Target, a response regulatory domain-containing protein from Actinomycetes (possibly one domain of it): MIRIMLLDDQPLLRNGFRTLLDAEDDMQVVAEGADGQEGLALARQHRPDLALVDIQMPVMDGIETTRRVAADPELAEMRVVILTNYGFDEYVFHALRAGAAGFLVKDIEPADLLHSVRVAARGDALLAPSITRMLISRYVAQPLGPEASGGWRS

Starting binder, an antibody Fv with its heavy and light variable domains: VH: QVQLQESGPGLVKPSETLSVTCTVSGGSINSILSEWGWIRQPPGKGLEWIGSIINSTITYYNPSLKSRVTISVDTSKNQFSLKLSSVTAADTAVYYCARYDLSLKKRKKRSFWELETHWGQGTLVTVSS VL: DIQMTQSPSTLSASVGDSVTITCRASQSILVYLAWYQQKPGKAPKLLIYKASYLRSGVPSRFSGSGSGTEFTLTISSLQPDDFATYYCQQDYDLTFTFGQGTKLEIK

Folding the sequences together gives this model.
């Protein structure tokens, strides 16, 4: 049973994700919160395996929430995955540096979200397909030469 | 192997603009998992972070230098550059470029993002008449 | 801005000694502190990140600890190669402030 916490300040979106996750035999949403401060208290109380955390929340945003989870020894086993609406250039680096295991965008298909939760719960890291495509597009945009075309090895 | 090499003017007159370029080899400057920074060190003194750029577009500057600093990227040459305007003798320093990378590592069957750093060798820029 | 203050400014010790360098932040930085070693004429080298995580290839005689506002770097069983200047740096926020440095002199 994968025990999940959801943090998002939009109740309708949070309820939709909860319904999707709770329908799975191997998943249970054990806590929900609207901000990171509430999320930290709930995480200490319920000890979820995984937190799906939006970036833009009142009181404490998802980046700061990730920082505080990473700094708390009682939460060392919990994985944080960012799940957010917004574009991502400055947030991807900062979220992963803060200790997030992965970064997902809310436009993800339901089946892909369920797969991503299972991947993260077994200890693997994850980047959303849209972020992977952005990395690939940068290689295509580079000036072409033998050295520049070897990008995936670096 | 990512390698960074600074090139700069060596000597700049007071009130002019100091310009240093970092040439990157062995990797792309356009990585969203990398931060590219400028750090300086006046002779015999400590390290001062000047600024950084992420994803070729998002810049962060030391507030004490922000009014005089520009960091830019030339993706066609795989280079990023520092310009510091209105220099004085206090801007005499060794200028380092650096790459801060996030790479995926496994430890105890768990994956995590580890910070790695790569620095250039530094280039001295002297501000003198 | 988050200010970082190191102590002592200079430290003398003999080979085989253990030494501790302290870094204090002007506000909580949680665990987001790095330690660098710099030898004369060389670029700084990352030793420790997130207060206590030893980078691959760094000898285990280096260790870091602390959270919040107070952090330490400990070097046990000093070797001649450990003569250097050591810097802390906060990477909690986007100002990336360095401490002023601690010069470790081997007797």

Residues are numbered sequentially along each chain shown. Computed interface predictions, not measured affinities, decide every verdict below, and the structures are computed too.

The site on the target combines two helical stretches with nearby loops. One helix offers Glu64, Arg67, Arg68 and Ala71; the other offers Asp89, Glu90, Phe93, His94, Leu96 and Arg97. It is a surface of greasy patches ringed by charge. In the starting model, heavy Leu102 covers target Phe93 and Leu96, heavy Trp113 lies against Leu96 and Ala101, and heavy Arg110 pairs with Glu77. On the light chain, Tyr92 contacts Glu64 and Arg67, while Leu30 covers Arg67 and Arg68.

## Heavy Ser111Asp with light Lys50Gln

After heavy Ser111Asp (CDR-H3) and light Lys50Gln (CDR-L2), how well does this binder bind?

Probably about as well as before, so the parent stays. Ser111 bonds through its backbone to target Arg79 and Gly123. Asp111 keeps the Gly123 bond, loses the Arg79 one, and gains a side-chain bond to the backbone of Ala125. Its negative charge also sits close to target Asp124, an unfavorable pairing that may offset the gain. Gln50 adds a hydrogen bond to the backbone of Arg97, where Lys50 made only slight contact.

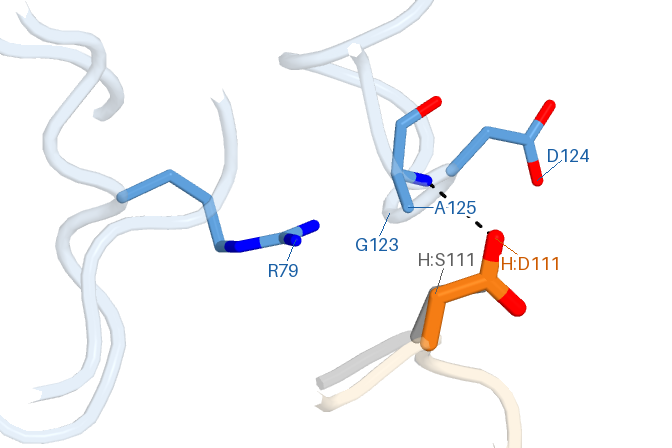
Heavy Ser111Asp beside target Arg79, Gly123, Asp124 and Ala125, with the old side chain gray, the new one orange and the target's residues blue. Dashes in these pictures mark polar contacts in a single prediction; only those that persist from model to model count as bonds in the text.

## Heavy Ser28Glu with heavy Leu102Phe

I hope you don't mind my asking, but do heavy Ser28Glu (CDR-H1) and heavy Leu102Phe (CDR-H3) reduce how well the binder holds onto the target?

No, the predicted hold is essentially unaffected, and the parent stays. Position 28 has no steady contact with the target before or after. Leu102 lies against target Phe93, Leu96 and Arg97, and Phe102 covers the same residues. One large hydrophobic side chain replaces another, which probably explains the small effect.

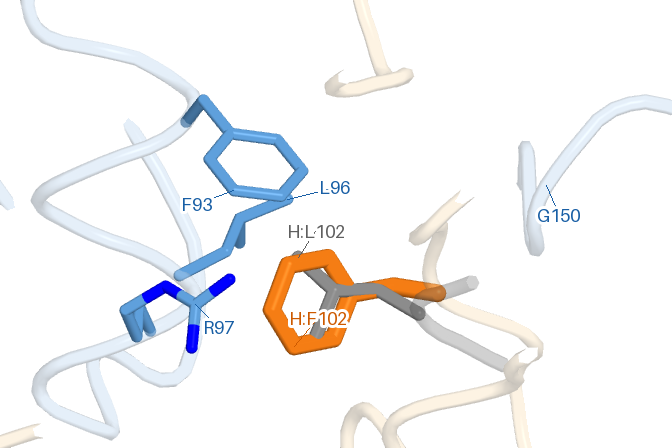
Heavy Leu102Phe with target Phe93, Leu96, Arg97 and Gly150.

## Heavy Glu35Tyr with light Val31Tyr

Assess whether the mutant with heavy Glu35Tyr (CDR-H1) and light Val31Tyr (CDR-L1) is likely to gain or lose affinity for the target.

It is likely to lose affinity, by a large margin, so the parent stays. In the parent, Glu35 touches target Phe93 and forms a salt bridge with Arg97, while light Val31 rests on Ala71. The mutant's model settles on no trustworthy placement, so there are no new contacts to read. Tyrosine carries no negative charge to pair with Arg97, which may matter, but the two substitutions cannot be separated.

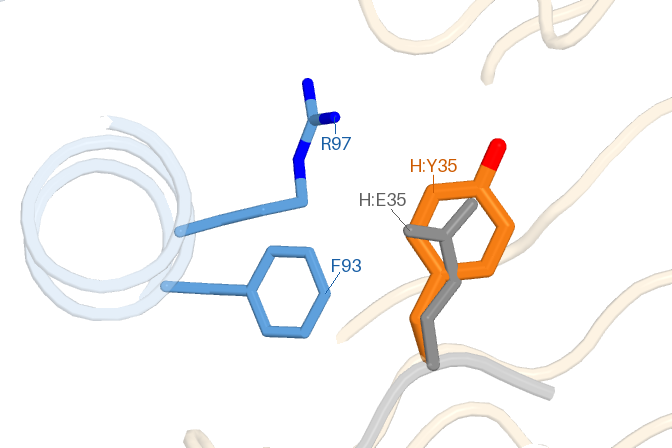
Heavy Glu35Tyr with target Phe93 and Arg97.

## Light Lys50Leu with light Leu94His

Do light Lys50Leu (CDR-L2) and light Leu94His (CDR-L3) compromise recognition of the target?

Yes, recognition is predicted to be severely compromised, and the parent is kept. Lys50 only grazes target Arg97, Ala98 and Gly99, whereas light Leu94 lies against target His94. Once again the model gives no dependable placement. Histidine is more polar than leucine and may cover that spot less well, but the contacts cannot show which substitution does the damage.

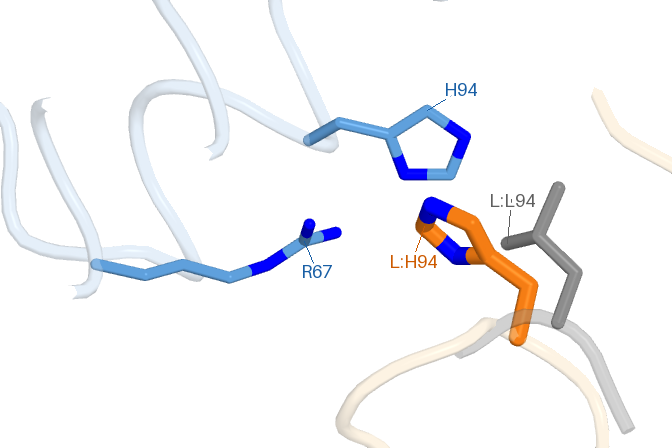
Light Leu94His with target Arg67 and His94.

## Heavy Glu35Thr with heavy Leu102Phe

Rate heavy Glu35Thr (CDR-H1) plus heavy Leu102Phe (CDR-H3): helps, hurts, or neutral?

Hurts, and badly, according to the prediction; the parent stays. The parent's Glu35 pairs with target Arg97 and touches Phe93; threonine is smaller and uncharged, so it cannot form that salt bridge. No reliable placement emerges. Leu102Phe has already appeared beside Ser28Glu without a noticeable loss, so suspicion falls on Glu35Thr, though it is never tried alone.

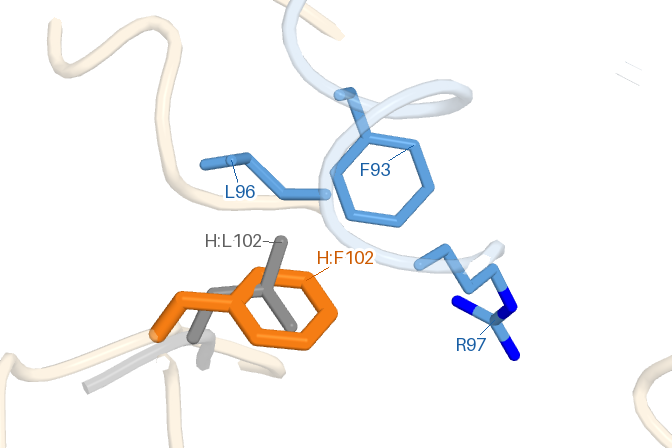
Heavy Leu102Phe with target Phe93, Leu96 and Arg97.

## Heavy Ile32Trp with light Tyr92Arg

Claim: the mutant with heavy Ile32Trp (CDR-H1) and light Tyr92Arg (CDR-L3) and the parent bind the target about equally. True or false?

False; the mutant is predicted to bind worse, and the parent stays. Trp32 reaches more of the target than Ile32 did, touching Val92, Leu127 and Leu144 as well as Leu135. Light Arg92 forms a salt bridge with Glu64 but gives up Tyr92's backbone bond to Arg67 and brings positive charge near Arg67 and Arg68. That repulsion may outweigh the added contact, though the whole binder also shifts and the pair is not separated.

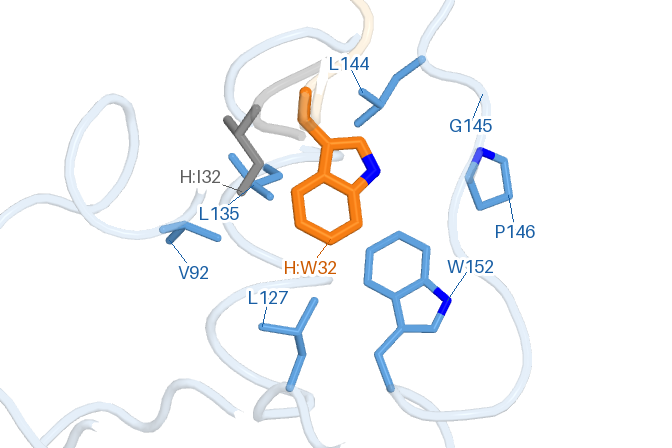
Heavy Ile32Trp with target Val92, Leu127, Leu135, Leu144, Gly145, Pro146 and Trp152.

## Heavy Ser28Gly with light Leu30Phe

After heavy Ser28Gly (CDR-H1) and light Leu30Phe (CDR-L1), how well does this binder bind?

Probably less well than before, so the parent stays. Heavy position 28 still has no steady contact. Light Leu30 covers target Arg67 and Arg68; Phe30 keeps Arg68, adds Ala71 and loses Arg67. Elsewhere, heavy Arg110 loses its bond to the backbone of Glu77. Phenylalanine's bulk may fit poorly here, but with paired substitutions that is only a guess.

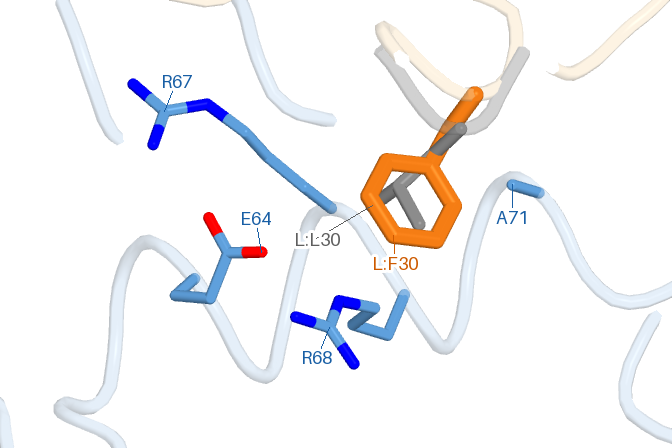
Light Leu30Phe with target Glu64, Arg67, Arg68 and Ala71.

## Heavy Asn55Asp with light Leu30Met

I hope you don't mind my asking, but do heavy Asn55Asp (CDR-H2) and light Leu30Met (CDR-L1) reduce how well the binder holds onto the target?

Yes, the hold is predicted to be reduced, and the parent stays. Asn55 hydrogen-bonds to target Asp89. Asp55 instead places a second negative charge beside it, although it also gains a salt bridge with Arg138. Light Met30 keeps Leu30's contacts with Arg67 and Arg68 and adds Ala71. The repulsion at Asp89 is a plausible cause, but Met30 cannot be cleared.

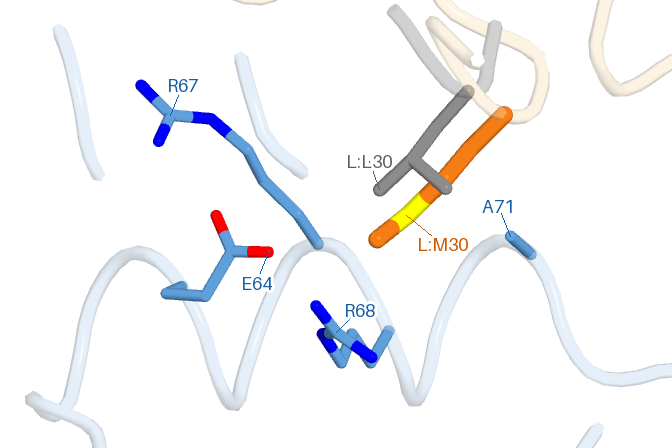
Light Leu30Met with target Glu64, Arg67, Arg68 and Ala71.

## Light Phe96Tyr

Assess whether the light Phe96Tyr (CDR-L3) mutant is likely to gain or lose affinity for the target.

It is likely to gain affinity, so Tyr96 is carried forward into a new parent. The substitution stands alone and earns the credit, yet the contacts explain little: Phe96 grazes target Arg97, and Tyr96 grazes Arg97 and His94. Heavy Asn55 even loses its bond to Asp89. Tyrosine stays aromatic while adding a polar hydroxyl, which may suit these polar neighbors better.

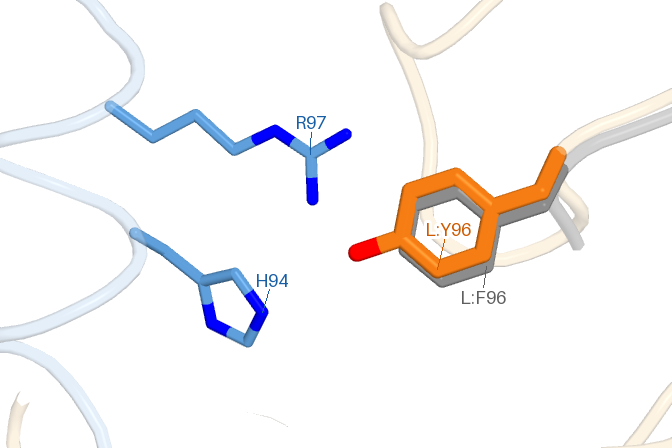
Light Phe96Tyr with target His94 and Arg97.

## Heavy Ile54Leu with light Tyr32Phe

Do heavy Ile54Leu (CDR-H2) and light Tyr32Phe (CDR-L1) compromise recognition of the target?

No, recognition is predicted to improve, and both substitutions join the parent. Leu54 keeps Ile54's contacts with target Phe93 and His94 and adds Glu90. Light Phe32 still covers Arg67 and Ala98 but loses the side-chain hydrogen bonds that Tyr32 made to their backbones. The improved greasy contact at position 54 may outweigh that loss; the pair leaves the credit shared.

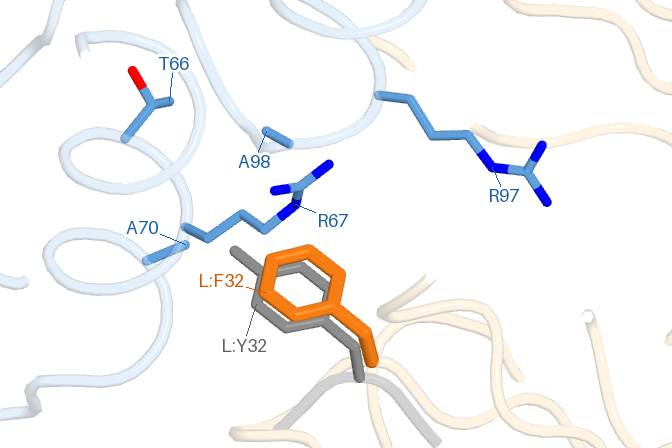
Light Tyr32Phe with target Thr66, Arg67, Ala70, Arg97 and Ala98.

## Heavy Ser31Asp with light Leu94Tyr

Rate heavy Ser31Asp (CDR-H1) plus light Leu94Tyr (CDR-L3): helps, hurts, or neutral?

Helps, by prediction, and both substitutions enter the parent. Heavy Ser31 grazes target Arg138, while Asp31 has no steady contact. Light Leu94 barely meets target His94; Tyr94 lies firmly against it and hydrogen-bonds to Arg67. Tyrosine's combination of aromatic ring and polar group plausibly suits this spot, though Ser31Asp is not ruled out as a contributor. Elsewhere, light Asp91 and Tyr92 gain backbone bonds to Arg97 and Arg67, while heavy Glu35 loses its salt bridge with Arg97.

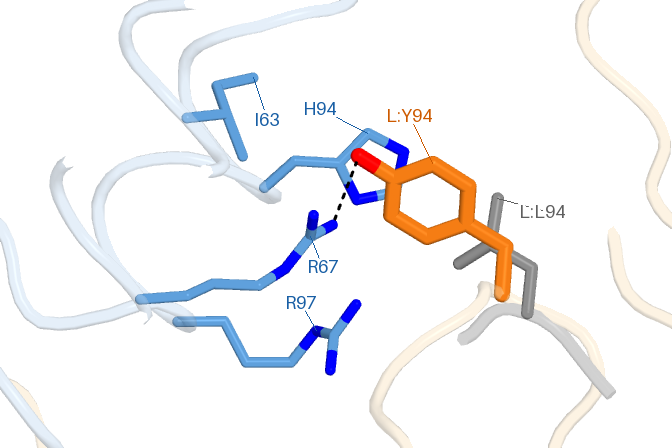
Light Leu94Tyr with target Ile63, Arg67, His94 and Arg97.

## Heavy Gly26Ala with heavy Arg110Gly

Claim: the mutant with heavy Gly26Ala (CDR-H1) and heavy Arg110Gly (CDR-H3) and the parent bind the target about equally. True or false?

True, about equally, as far as the model can tell; the parent stays. Position 26 has no steady contact either way. Arg110 pairs with target Glu77 and bonds to the backbone of Ala76, but it also sits near the like-charged Arg79. Gly110 gives up all of this and only grazes Gly123. The binder shifts, and heavy Asp101 gains a salt bridge with Arg153, which may compensate.

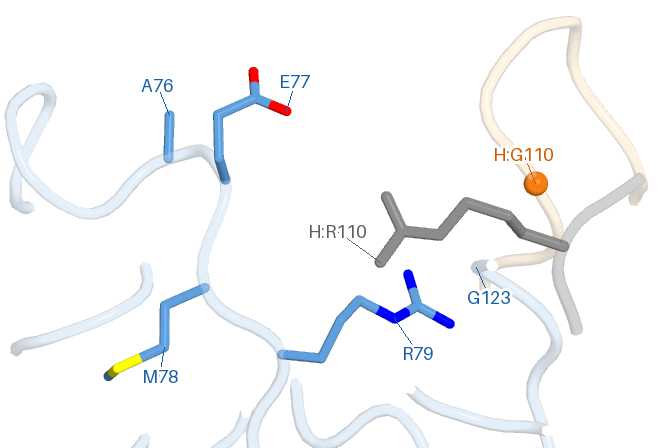
Heavy Arg110Gly with target Ala76, Glu77, Met78, Arg79 and Gly123.

## Heavy Ile58Thr

After heavy Ile58Thr (CDR-H2), how well does this binder bind?

Probably about as well as before, and the parent is unchanged. Ile58 lies against target Glu90, while the smaller Thr58 scarcely reaches it. A greasy side chain beside a charged one probably contributes little, so its loss costs little.

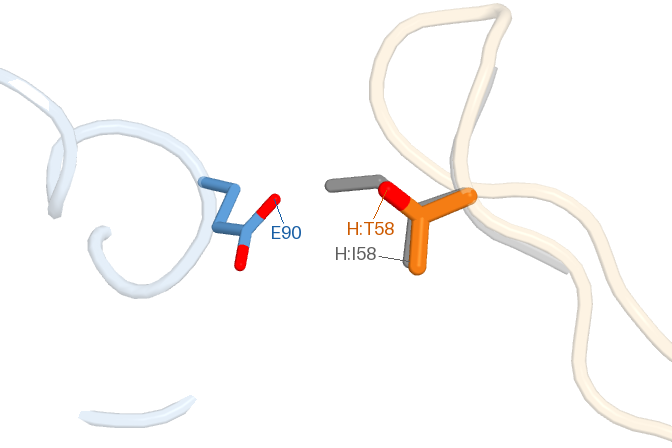
Heavy Ile58Thr with target Glu90, the old binder laid onto the new pose.

## Heavy Ile58Thr with heavy Ser111Leu

I hope you don't mind my asking, but do heavy Ile58Thr (CDR-H2) and heavy Ser111Leu (CDR-H3) reduce how well the binder holds onto the target?

No, the predicted hold is about the same, and the parent stays. Thr58 now hydrogen-bonds to target Glu90. Leu111 retains the backbone bonds to Arg79 and Gly123 and the contact with Asp124, but loses Ala125. Those bonds do not depend on the side chain, which may be why the swap is tolerated even as the binder shifts.

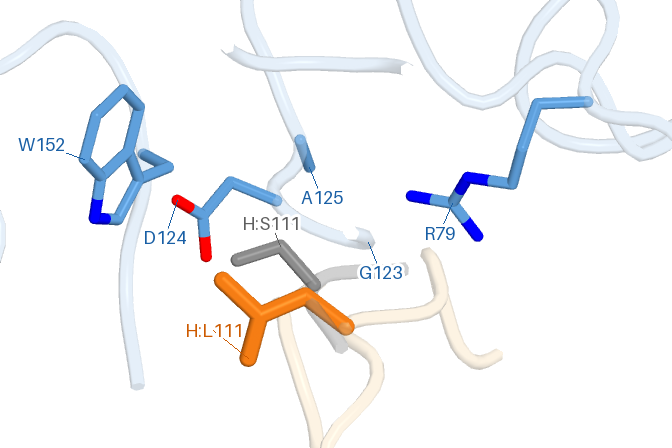
Heavy Ser111Leu with target Arg79, Gly123, Asp124, Ala125 and Trp152.

## Light Asp91Ser

Assess whether the light Asp91Ser (CDR-L3) mutant is likely to gain or lose affinity for the target.

Likely neither; affinity probably holds, and the parent stays. Asp91 bonds to target Arg97 through its backbone, and Ser91 does the same, which plausibly explains the small effect. Light Tyr94 loses its bond to Arg67, while heavy Leu115 gains contact with Arg97.

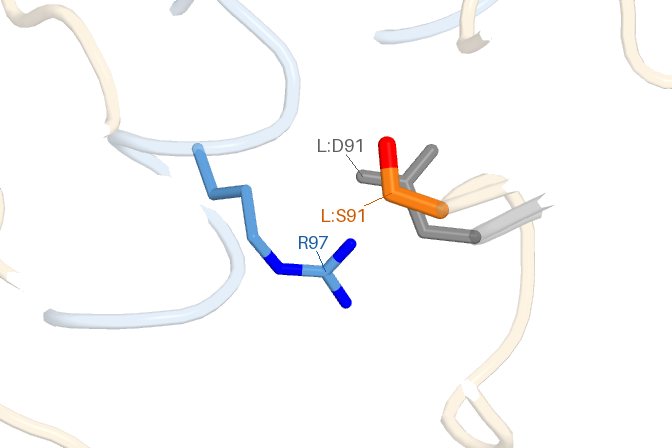
Light Asp91Ser with target Arg97.

## Heavy Arg110Asn with heavy His118Trp

Do heavy Arg110Asn and heavy His118Trp, both in CDR-H3, compromise recognition of the target?

No, recognition is predicted to be about unchanged, and the parent stays. Asn110 keeps contact with target Arg79 but loses Arg110's salt bridge with Glu77 and its bond to the backbone of Ala76. It also removes the like charge near Arg79, which may soften the loss. Position 118 has no steady contact before or after. The binder shifts again, and light Tyr94 loses its bond to Arg67.

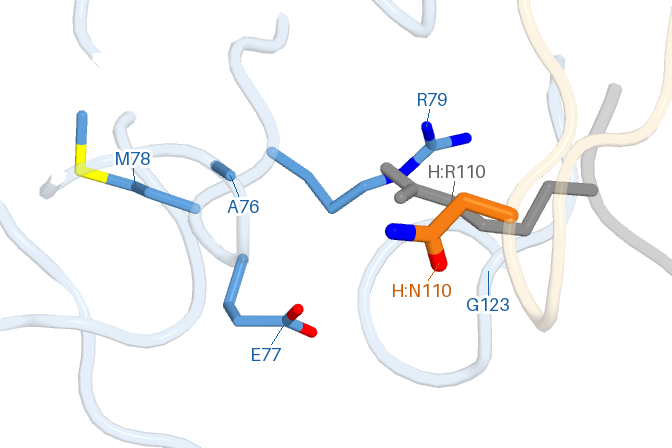
Heavy Arg110Asn with target Ala76, Glu77, Met78, Arg79 and Gly123.

## Heavy Ser111Leu

Rate heavy Ser111Leu (CDR-H3) on its own: helps, hurts, or neutral?

Neutral, by prediction, and the parent stands. Leu111 preserves the backbone bonds to target Arg79 and Gly123 and the contacts with Asp124 and Ala125. The larger greasy side chain gains no new target residue of its own, which fits the lack of improvement.

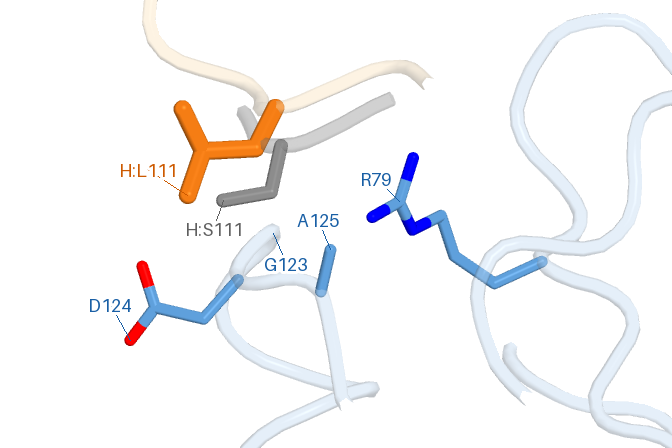
Heavy Ser111Leu with target Arg79, Gly123, Asp124 and Ala125.

## The resulting design

The best design is the parent that emerged from heavy Ser31Asp with light Leu94Tyr. It also carries heavy Ile54Leu, light Tyr32Phe and light Phe96Tyr, and is predicted to bind far better than the starting binder.

Final binder, heavy and light variable domains: VH: QVQLQESGPGLVKPSETLSVTCTVSGGSINDILSEWGWIRQPPGKGLEWIGSILNSTITYYNPSLKSRVTISVDTSKNQFSLKLSSVTAADTAVYYCARYDLSLKKRKKRSFWELETHWGQGTLVTVSS VL: DIQMTQSPSTLSASVGDSVTITCRASQSILVFLAWYQQKPGKAPKLLIYKASYLRSGVPSRFSGSGSGTEFTLTISSLQPDDFATYYCQQDYDYTYTFGQGTKLEIK

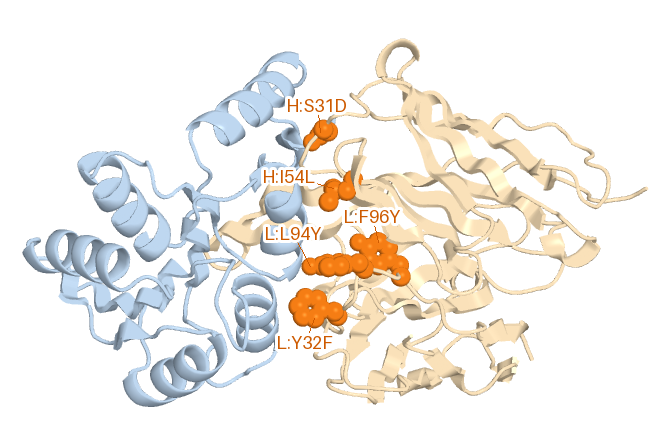
The whole final complex, target pale blue and binder pale orange, with side chains that differ from the start as orange spheres.

## What this target wants from a binder

The predictions favor a greasy heavy-chain core: Leu54 and Leu102 on target Phe93, and Trp113 near Leu96 and Ala125. Phenylalanine at 102 looks tolerable. Glutamate at heavy 35 is the prudent choice, since both designs that replace it fall badly, though each carries another substitution and the final model no longer shows its salt bridge with Arg97.

On the light chain, aromatic residues suit the surface around Arg67, His94 and Arg97. Tyr96 has the clearest support because it is tested alone; Phe32 and Tyr94 gain theirs within pairs. Leu30 is best left in place, as phenylalanine and methionine both accompany losses, again within pairs.

Charge deserves care. The predictions advise against an acid at heavy 55, beside target Asp89, and against arginine at light 92, near Arg67 and Arg68, though neither is isolated. Heavy 58, heavy 111 and light 91 appear forgiving in single tests, and heavy 110 in paired ones, so they offer room for change but little evidence of gain.